Fitting a nanobody to a hydrophobic patch with a basic rim

The site on this DNA topology modulation protein, from the Terrabacteria group, posed a mixed chemical problem. Its helices exposed aromatic and aliphatic side chains close to arginines and lysines, so a nanobody had to cover a greasy surface while accommodating charges that are costly to take out of water. Nothing was measured in a lab: both the structures and the effect of each mutation came from computational prediction.

Target sequence: MQRIWITGSSGSGKTTLANIIGSKLNIPVYHNDKIFWLDNWQQRPVNEQINIAKGISEKDRWIYEGNRFNYYKKDGRYNRCDTIIFLEINRFTCLYRFVRRYLKYRGTQRPDITEGCIEKIDSDIVKYILFDYPKRKTERQKLFNEAKKDKKNVVILSGKKSINKWLKTL

Starting nanobody: QLQLVESGGGLVQAGGSLRLSCTASGSAAIMGWFRQGPGKEREFVAVIIIIEGITYYVDSVKGRFTISRDNAKNTLYLQMNSLKSEDTAVYYCAAAIVDDEDDNEYWGKGTRVTVSS

A model of the two together, with the target as the first chain:
Amino acid sequence: MQRIWITGSSGSGKTTLANIIGSKLNIPVYHNDKIFWLDNWQQRPVNEQINIAKGISEKDRWIYEGNRFNYYKKDGRYNRCDTIIFLEINRFTCLYRFVRRYLKYRGTQRPDITEGCIEKIDSDIVKYILFDYPKRKTERQKLFNEAKKDKKNVVILSGKKSINKWLKTL
Amino acid sequence: QLQLVESGGGLVQAGGSLRLSCTASGSAAIMGWFRQGPGKEREFVAVIIIIEGITYYVDSVKGRFTISRDNAKNTLYLQMNSLKSEDTAVYYCAAAIVDDEDDNEYWGKGTRVTVSS
């Protein structure tokens, strides 16, 4: 395992797992959020995000944690990875962590925060997490099947117990 | 590891009210109600984030249904008012716990609600 892509829903623990693997294997870790944000919390233009991610993916050894599915084939991430780790959490835990993170982010955000942000937590996001769960599972299965056909090393992890067991095999 | 027991289902006339209860054997981070009508898939109804008390509802029940909890008893309620025939379903309680090592969903066995016209 030299080029590892870690993907999973928000709140699944991608960042923590990436740092543990990077430390154990002595592999550099790259975080999508550092590619996505410029200084002053401005979003980096998408073409610049792709160029930075491409520069990372062309290296011999890397861990990339993040989802950015709109360009993962354009930046060489998929083609160059030897391993994809699917870090899963159940839909209720996903919603719980999403709401908790949203509340923390809102409390610390300076620009453009309004009193209505909590009431404007999108009920469509809640329905998506809880109701569209079978559809998201199907989409994840498509990436999994593609990765197996392309002979990638595919790892599926869910919950602390499976993660810790897998980490012991490294 | 978490047991959920629903109660309070029954037969009620359209326009009537019913209150469902779900008692949990321990603390949960999030609890909610789902329902499955005849010939339909199980659908989300309402959810509560237990510590924060924040609630969400599917649009078809907003203003008619109220989710609430008793902090001391690990008990979740669903107050259903202005019931319609399309509310006929088996209602399921669902939960997740904080730091579940196996990442489990927990479900009750369900309680049947029938709304007659």

Residues are numbered sequentially along each chain, not by an antibody scheme. In the starting model, binder I30, F34, A94 and W107 surrounded target F92, while binder A29, I49 and V98 lay against target Y96. The binder's acidic CDR3 loop reached target N90, R91, S158, K160 and K161. Each trial was compared with the template, meaning the best design up to that point.

Trial 1 was E101->H/E105->M. Binder E101 had made backbone hydrogen bonds with target K160 and K161, and binder E105 had touched target N90 and F92 and formed a salt bridge with R91. The pair was expected to hurt. In a shifted pose, H101 only grazed K160 and M105 kept just the F92 contact. Losing polar links to the basic rim was a plausible cause, though the two mutations were not separated.

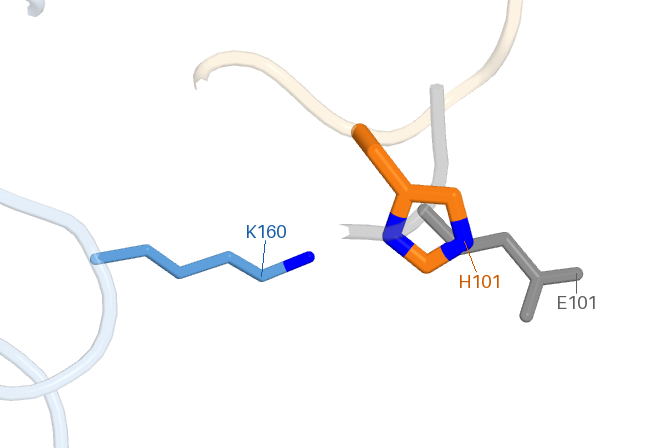
Binder E101->H beside target K160, with the old binder laid onto the new pose, the old side chain gray, the new one orange and the target blue. Throughout, dashed lines are the polar contacts of just the one model drawn; some don't hold up in repeat predictions, and the text doesn't count them.

Trial 2 made D103->N, at a binder aspartate that touched target I89 and hydrogen bonded to N90 and S158. This was expected to help, and it entered the template. The asparagine kept those partners and added a hydrogen bond to the backbone of target E88, while binder D102 gained a salt bridge with target K161. An amide can donate hydrogen bonds where a carboxylate only accepts them, which probably suited this stretch of exposed backbone.

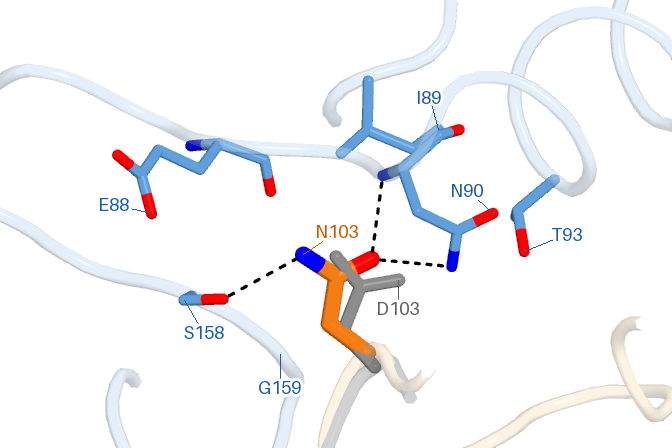
Binder D103->N among target E88, I89, N90 and S158.

In trial 3, A94->H replaced a small binder side chain resting against target F92. The mutation was expected to hurt. The histidine found no stable partner, the pose moved, and binder E52 lost a salt bridge with target R100. The larger ring may have forced a reseating that this template handled poorly.

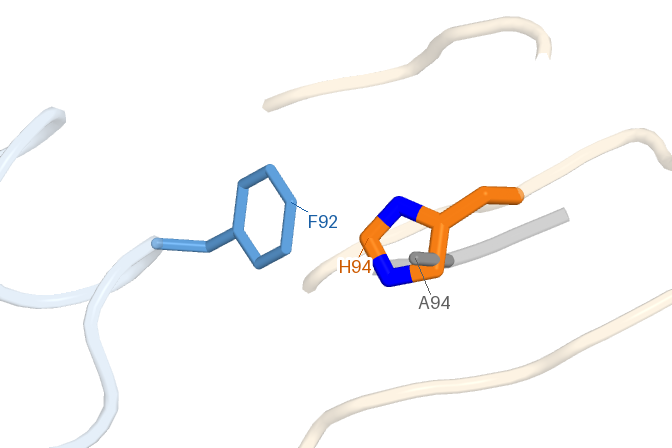
Binder A94->H and target F92.

Trial 4, E101->Q, removed the charge from the binder residue whose backbone paired with target K160 and K161. It was expected to make little difference and was not kept. Glutamine preserved both backbone bonds, although binder D102 lost its salt bridge to K161. Contacts made through the main chain apparently did not need an acidic side chain.

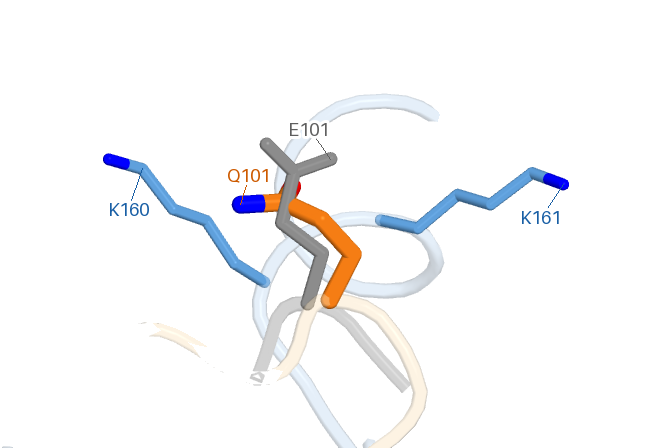
Binder E101->Q beside target K160 and K161.

Trial 5 shortened two binder acids with E52->D/E101->D. E52 had paired with target R100 and touched target L103, and E101 had held the backbone of target K160 and K161. Together they were expected to help, and both were carried forward. D52 kept its contacts and also nestled against R100, while D101 engaged only K161. A snugger fit at the arginine may have outweighed polar contacts lost in CDR3, but this trial alone could not assign the credit.

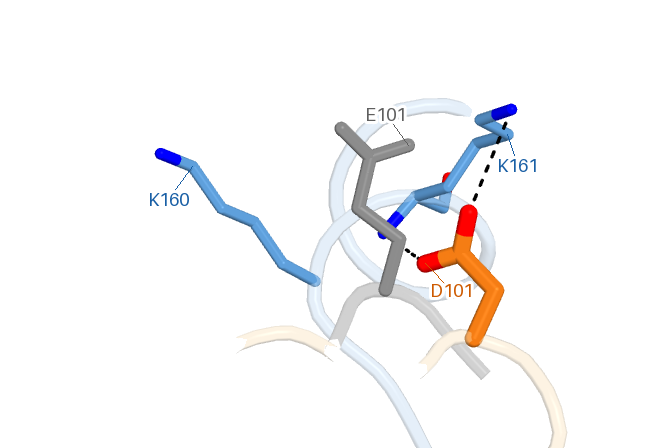
Binder E101->D beside target K160 and K161.

Trial 6 combined A94->H/D101->E, at binder positions touching target F92 and K161, respectively. This variant was expected to hurt badly. H94 stayed against F92, but the pose shifted, E101 merely brushed target K160, and binder F44 and Y56 lost hydrophobic contacts. The movement resembled trial 3, suggesting that the histidine contributed.

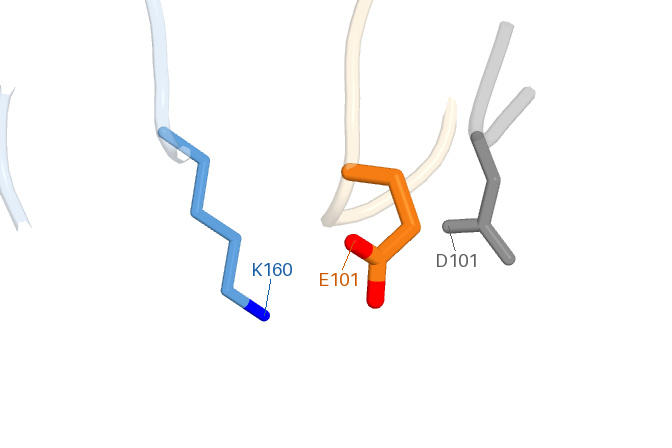
Binder D101->E near target K160, with the old binder laid onto the new pose.

Trial 7 made A29->L, enlarging a binder alanine that sat against target Y96. It was expected to hurt a great deal. Leucine still touched Y96, but binder D52 lost its close packing with target R100, and binder N103 lost a hydrogen bond to target N90. The extra bulk may have disturbed the fit, though these modest changes did not fully explain so large an effect.

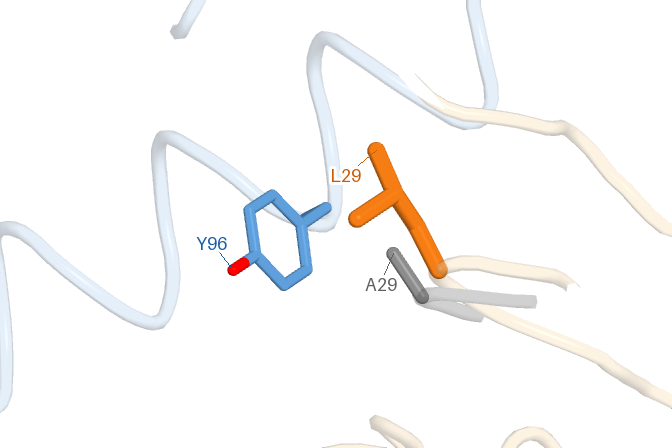
Binder A29->L and target Y96.

Trial 8 put A94->H alone into the current template, where the binder alanine still met target F92. The change was expected to hurt severely. Histidine retained that contact, but the binder shifted, separating its F44 from target V126 and its Y56 from target V99. The price of fitting the ring was apparently paid elsewhere in the interface.

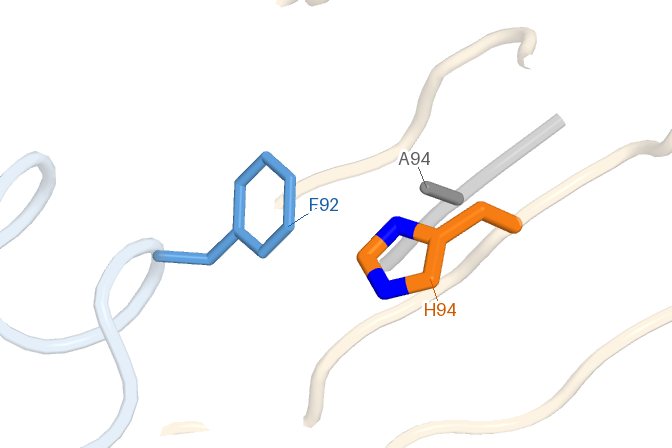
Binder A94->H next to target F92.

Trial 9 was N103->Y. The binder asparagine had hydrogen bonded to target E88 and N90 and touched I89 and S158. Tyrosine was expected to hurt greatly. It lay against target S158 and G159 and held N90 only through its own backbone. New contacts from binder V98 and D100 did not compensate, probably because the compact amide's hydrogen bonds were worth more.

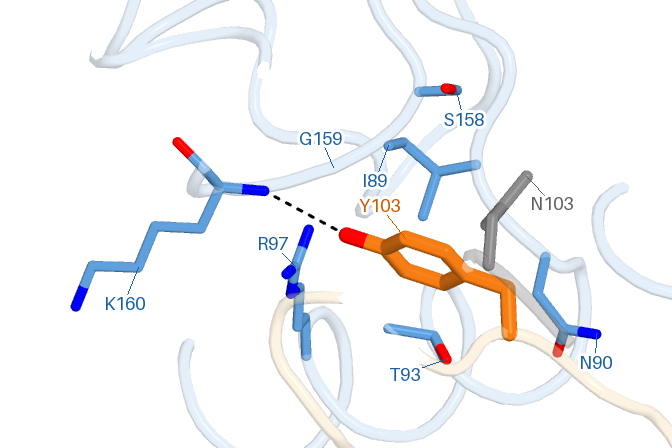
Binder N103->Y among target I89, N90, S158, G159 and K160.

Trial 10 introduced D52->E/A94->H. Binder D52 had engaged target R100 and L103, and binder A94 had touched target F92. The combination was expected to hurt badly. The nanobody adopted a different pose, with E52 reaching target Y102 and R106 and H94 lacking any steady contact. Two larger side chains may have made the earlier seating harder to maintain.

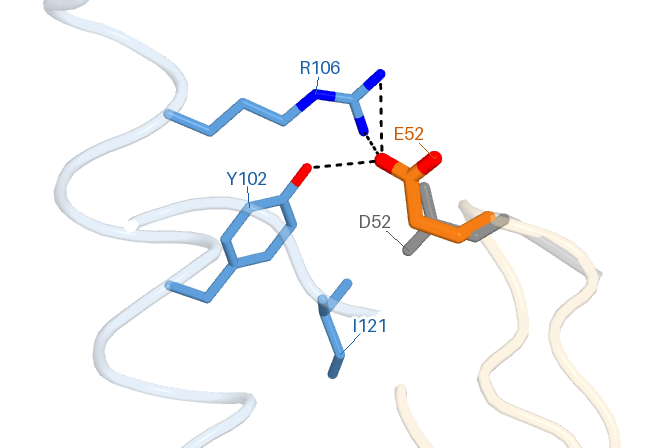
Binder D52->E with target Y102, R106 and I121, the old binder laid onto the new pose.

Trial 11 made only D101->E, at the binder aspartate that contacted target K161. The effect was expected to be about neutral, so D101 stayed. Glutamate restored the backbone pairing with target K160 and K161. Since either acid served here, the gain in trial 5 most likely came from E52->D.

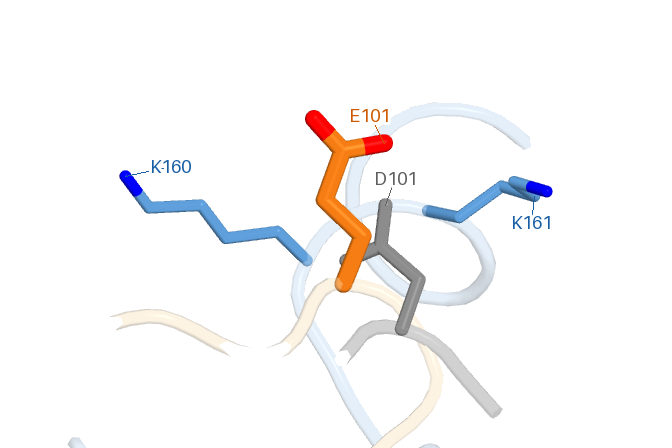
Binder D101->E beside target K160 and K161.

Trial 12 was I51->E/A94->H. Binder I51 had leaned on target R100, and binder A94 on target F92. The pair was expected to help, and both mutations joined the template. E51 formed a salt bridge with R100, and H94 touched F92. The pose shifted, bringing binder F44 and V47 onto F92 and binder F34 onto target R91, at the cost of some contacts with target V126 and I121. A second acid at R100 may have stabilized a seating that accommodated the histidine. However, I51->E was never tried alone, so the gain belonged to the pair.

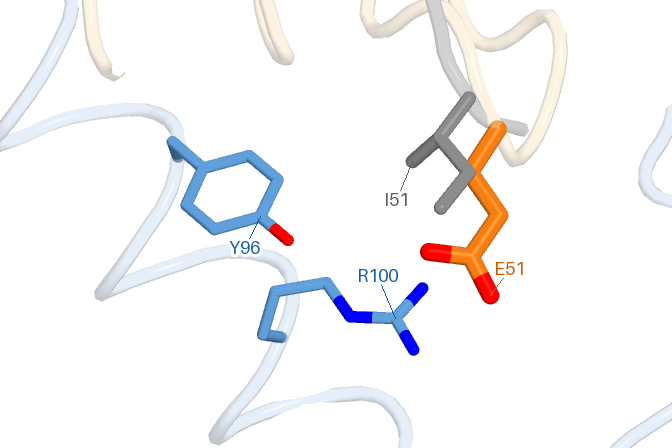
Binder I51->E with target Y96 and R100.

In trial 13, A29->G/E51->R removed the binder methyl group touching target Y96 and reversed the charge paired with target R100. This was expected to hurt severely. No reliable pose emerged, so there were no new contacts to interpret. Repulsion between arginines and a looser glycine-containing loop were both plausible causes.

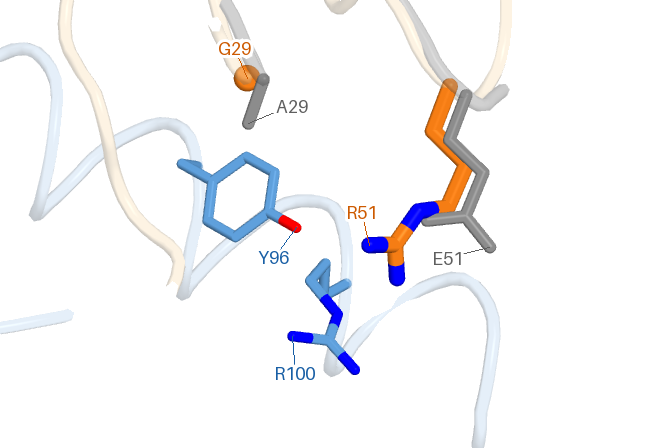
Binder A29->G/E51->R with target Y96 and R100.

Trial 14 made N103->H/E105->Y. In this template, binder N103 only skimmed target S158 and G159, while binder E105 rested on target N90. The two mutations were expected to hurt greatly, and the nanobody could not be placed with confidence. Two rings and one less negative charge may have disrupted CDR3, but the sparse earlier contacts did not explain the size of the loss.

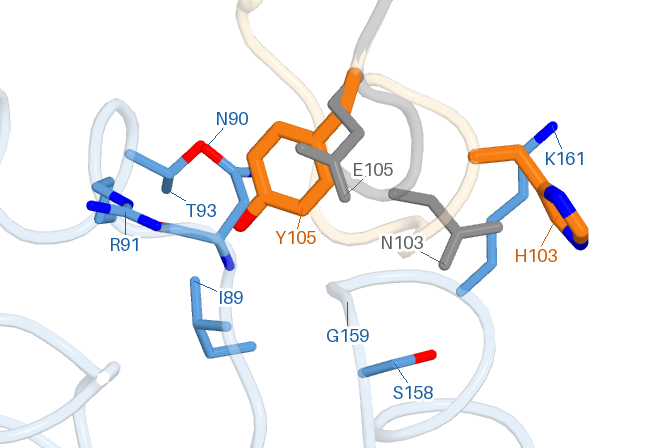
Binder N103->H/E105->Y laid onto the earlier design's pose, near target N90, R91, S158 and G159.

Trial 15 neutralized two binder acids with E51->Q/D102->T. E51 had formed a salt bridge with target R100, and D102 had lightly brushed target S158, G159 and K160. The result was expected to hurt badly. Q51 hydrogen bonded to target Y96 instead, and T102 had no lasting partner. The lost salt bridge was a likely factor, although reduced attraction between CDR3 and the target lysines could also have mattered.

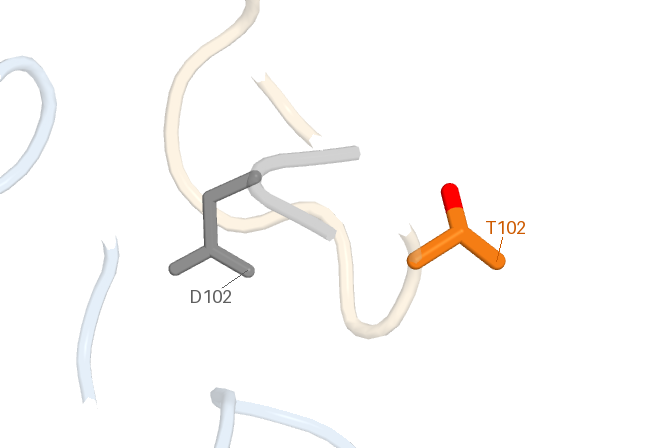
Binder D102->T, with the old binder laid onto the new pose and no target residue close enough to draw.

The best design overall came from trial 12 and carried I51->E/E52->D/A94->H/E101->D/D103->N. It was predicted to be far better than the start, with a confidently modelled interface.

Final nanobody: QLQLVESGGGLVQAGGSLRLSCTASGSAAIMGWFRQGPGKEREFVAVIIIEDGITYYVDSVKGRFTISRDNAKNTLYLQMNSLKSEDTAVYYCHAAIVDDDDNNEYWGKGTRVTVSS

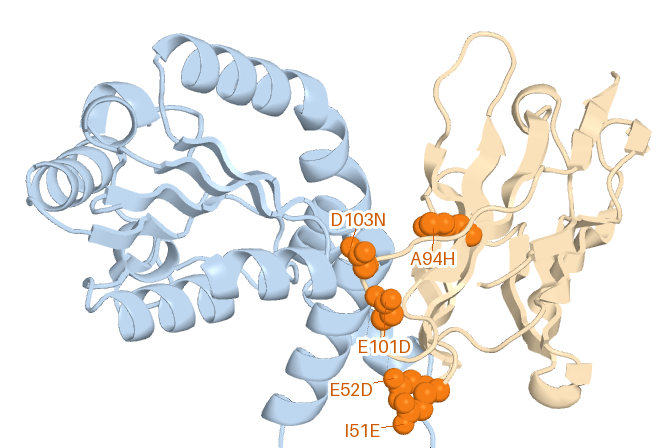
The whole final complex, with the target pale blue, the binder pale orange and the side chains that differ from the start as orange spheres.

The predictions favored a hydrophobic center with acids at its edge. Binder I30, F34, F44 and V47 gathered around target F92, binder A29 and I49 covered target Y96, and binder F44, Y56 and V58 covered the patch formed by target V126, L130 and F131. Most of these were never varied, so their importance was inferred from contacts. At the rim, the favored arrangement put binder E51 and D52 together on target R100. Binder position 103 did best with asparagine, while position 101, near target K160 and K161, tolerated aspartate, glutamate or glutamine.

The predictions disfavored leucine at binder position 29, tyrosine at 103, and the combinations that removed the acid at 51 or 105. Histidine at 94 was favored only when it arrived with E51, so alanine was the safer choice against target F92 in the other backgrounds tried.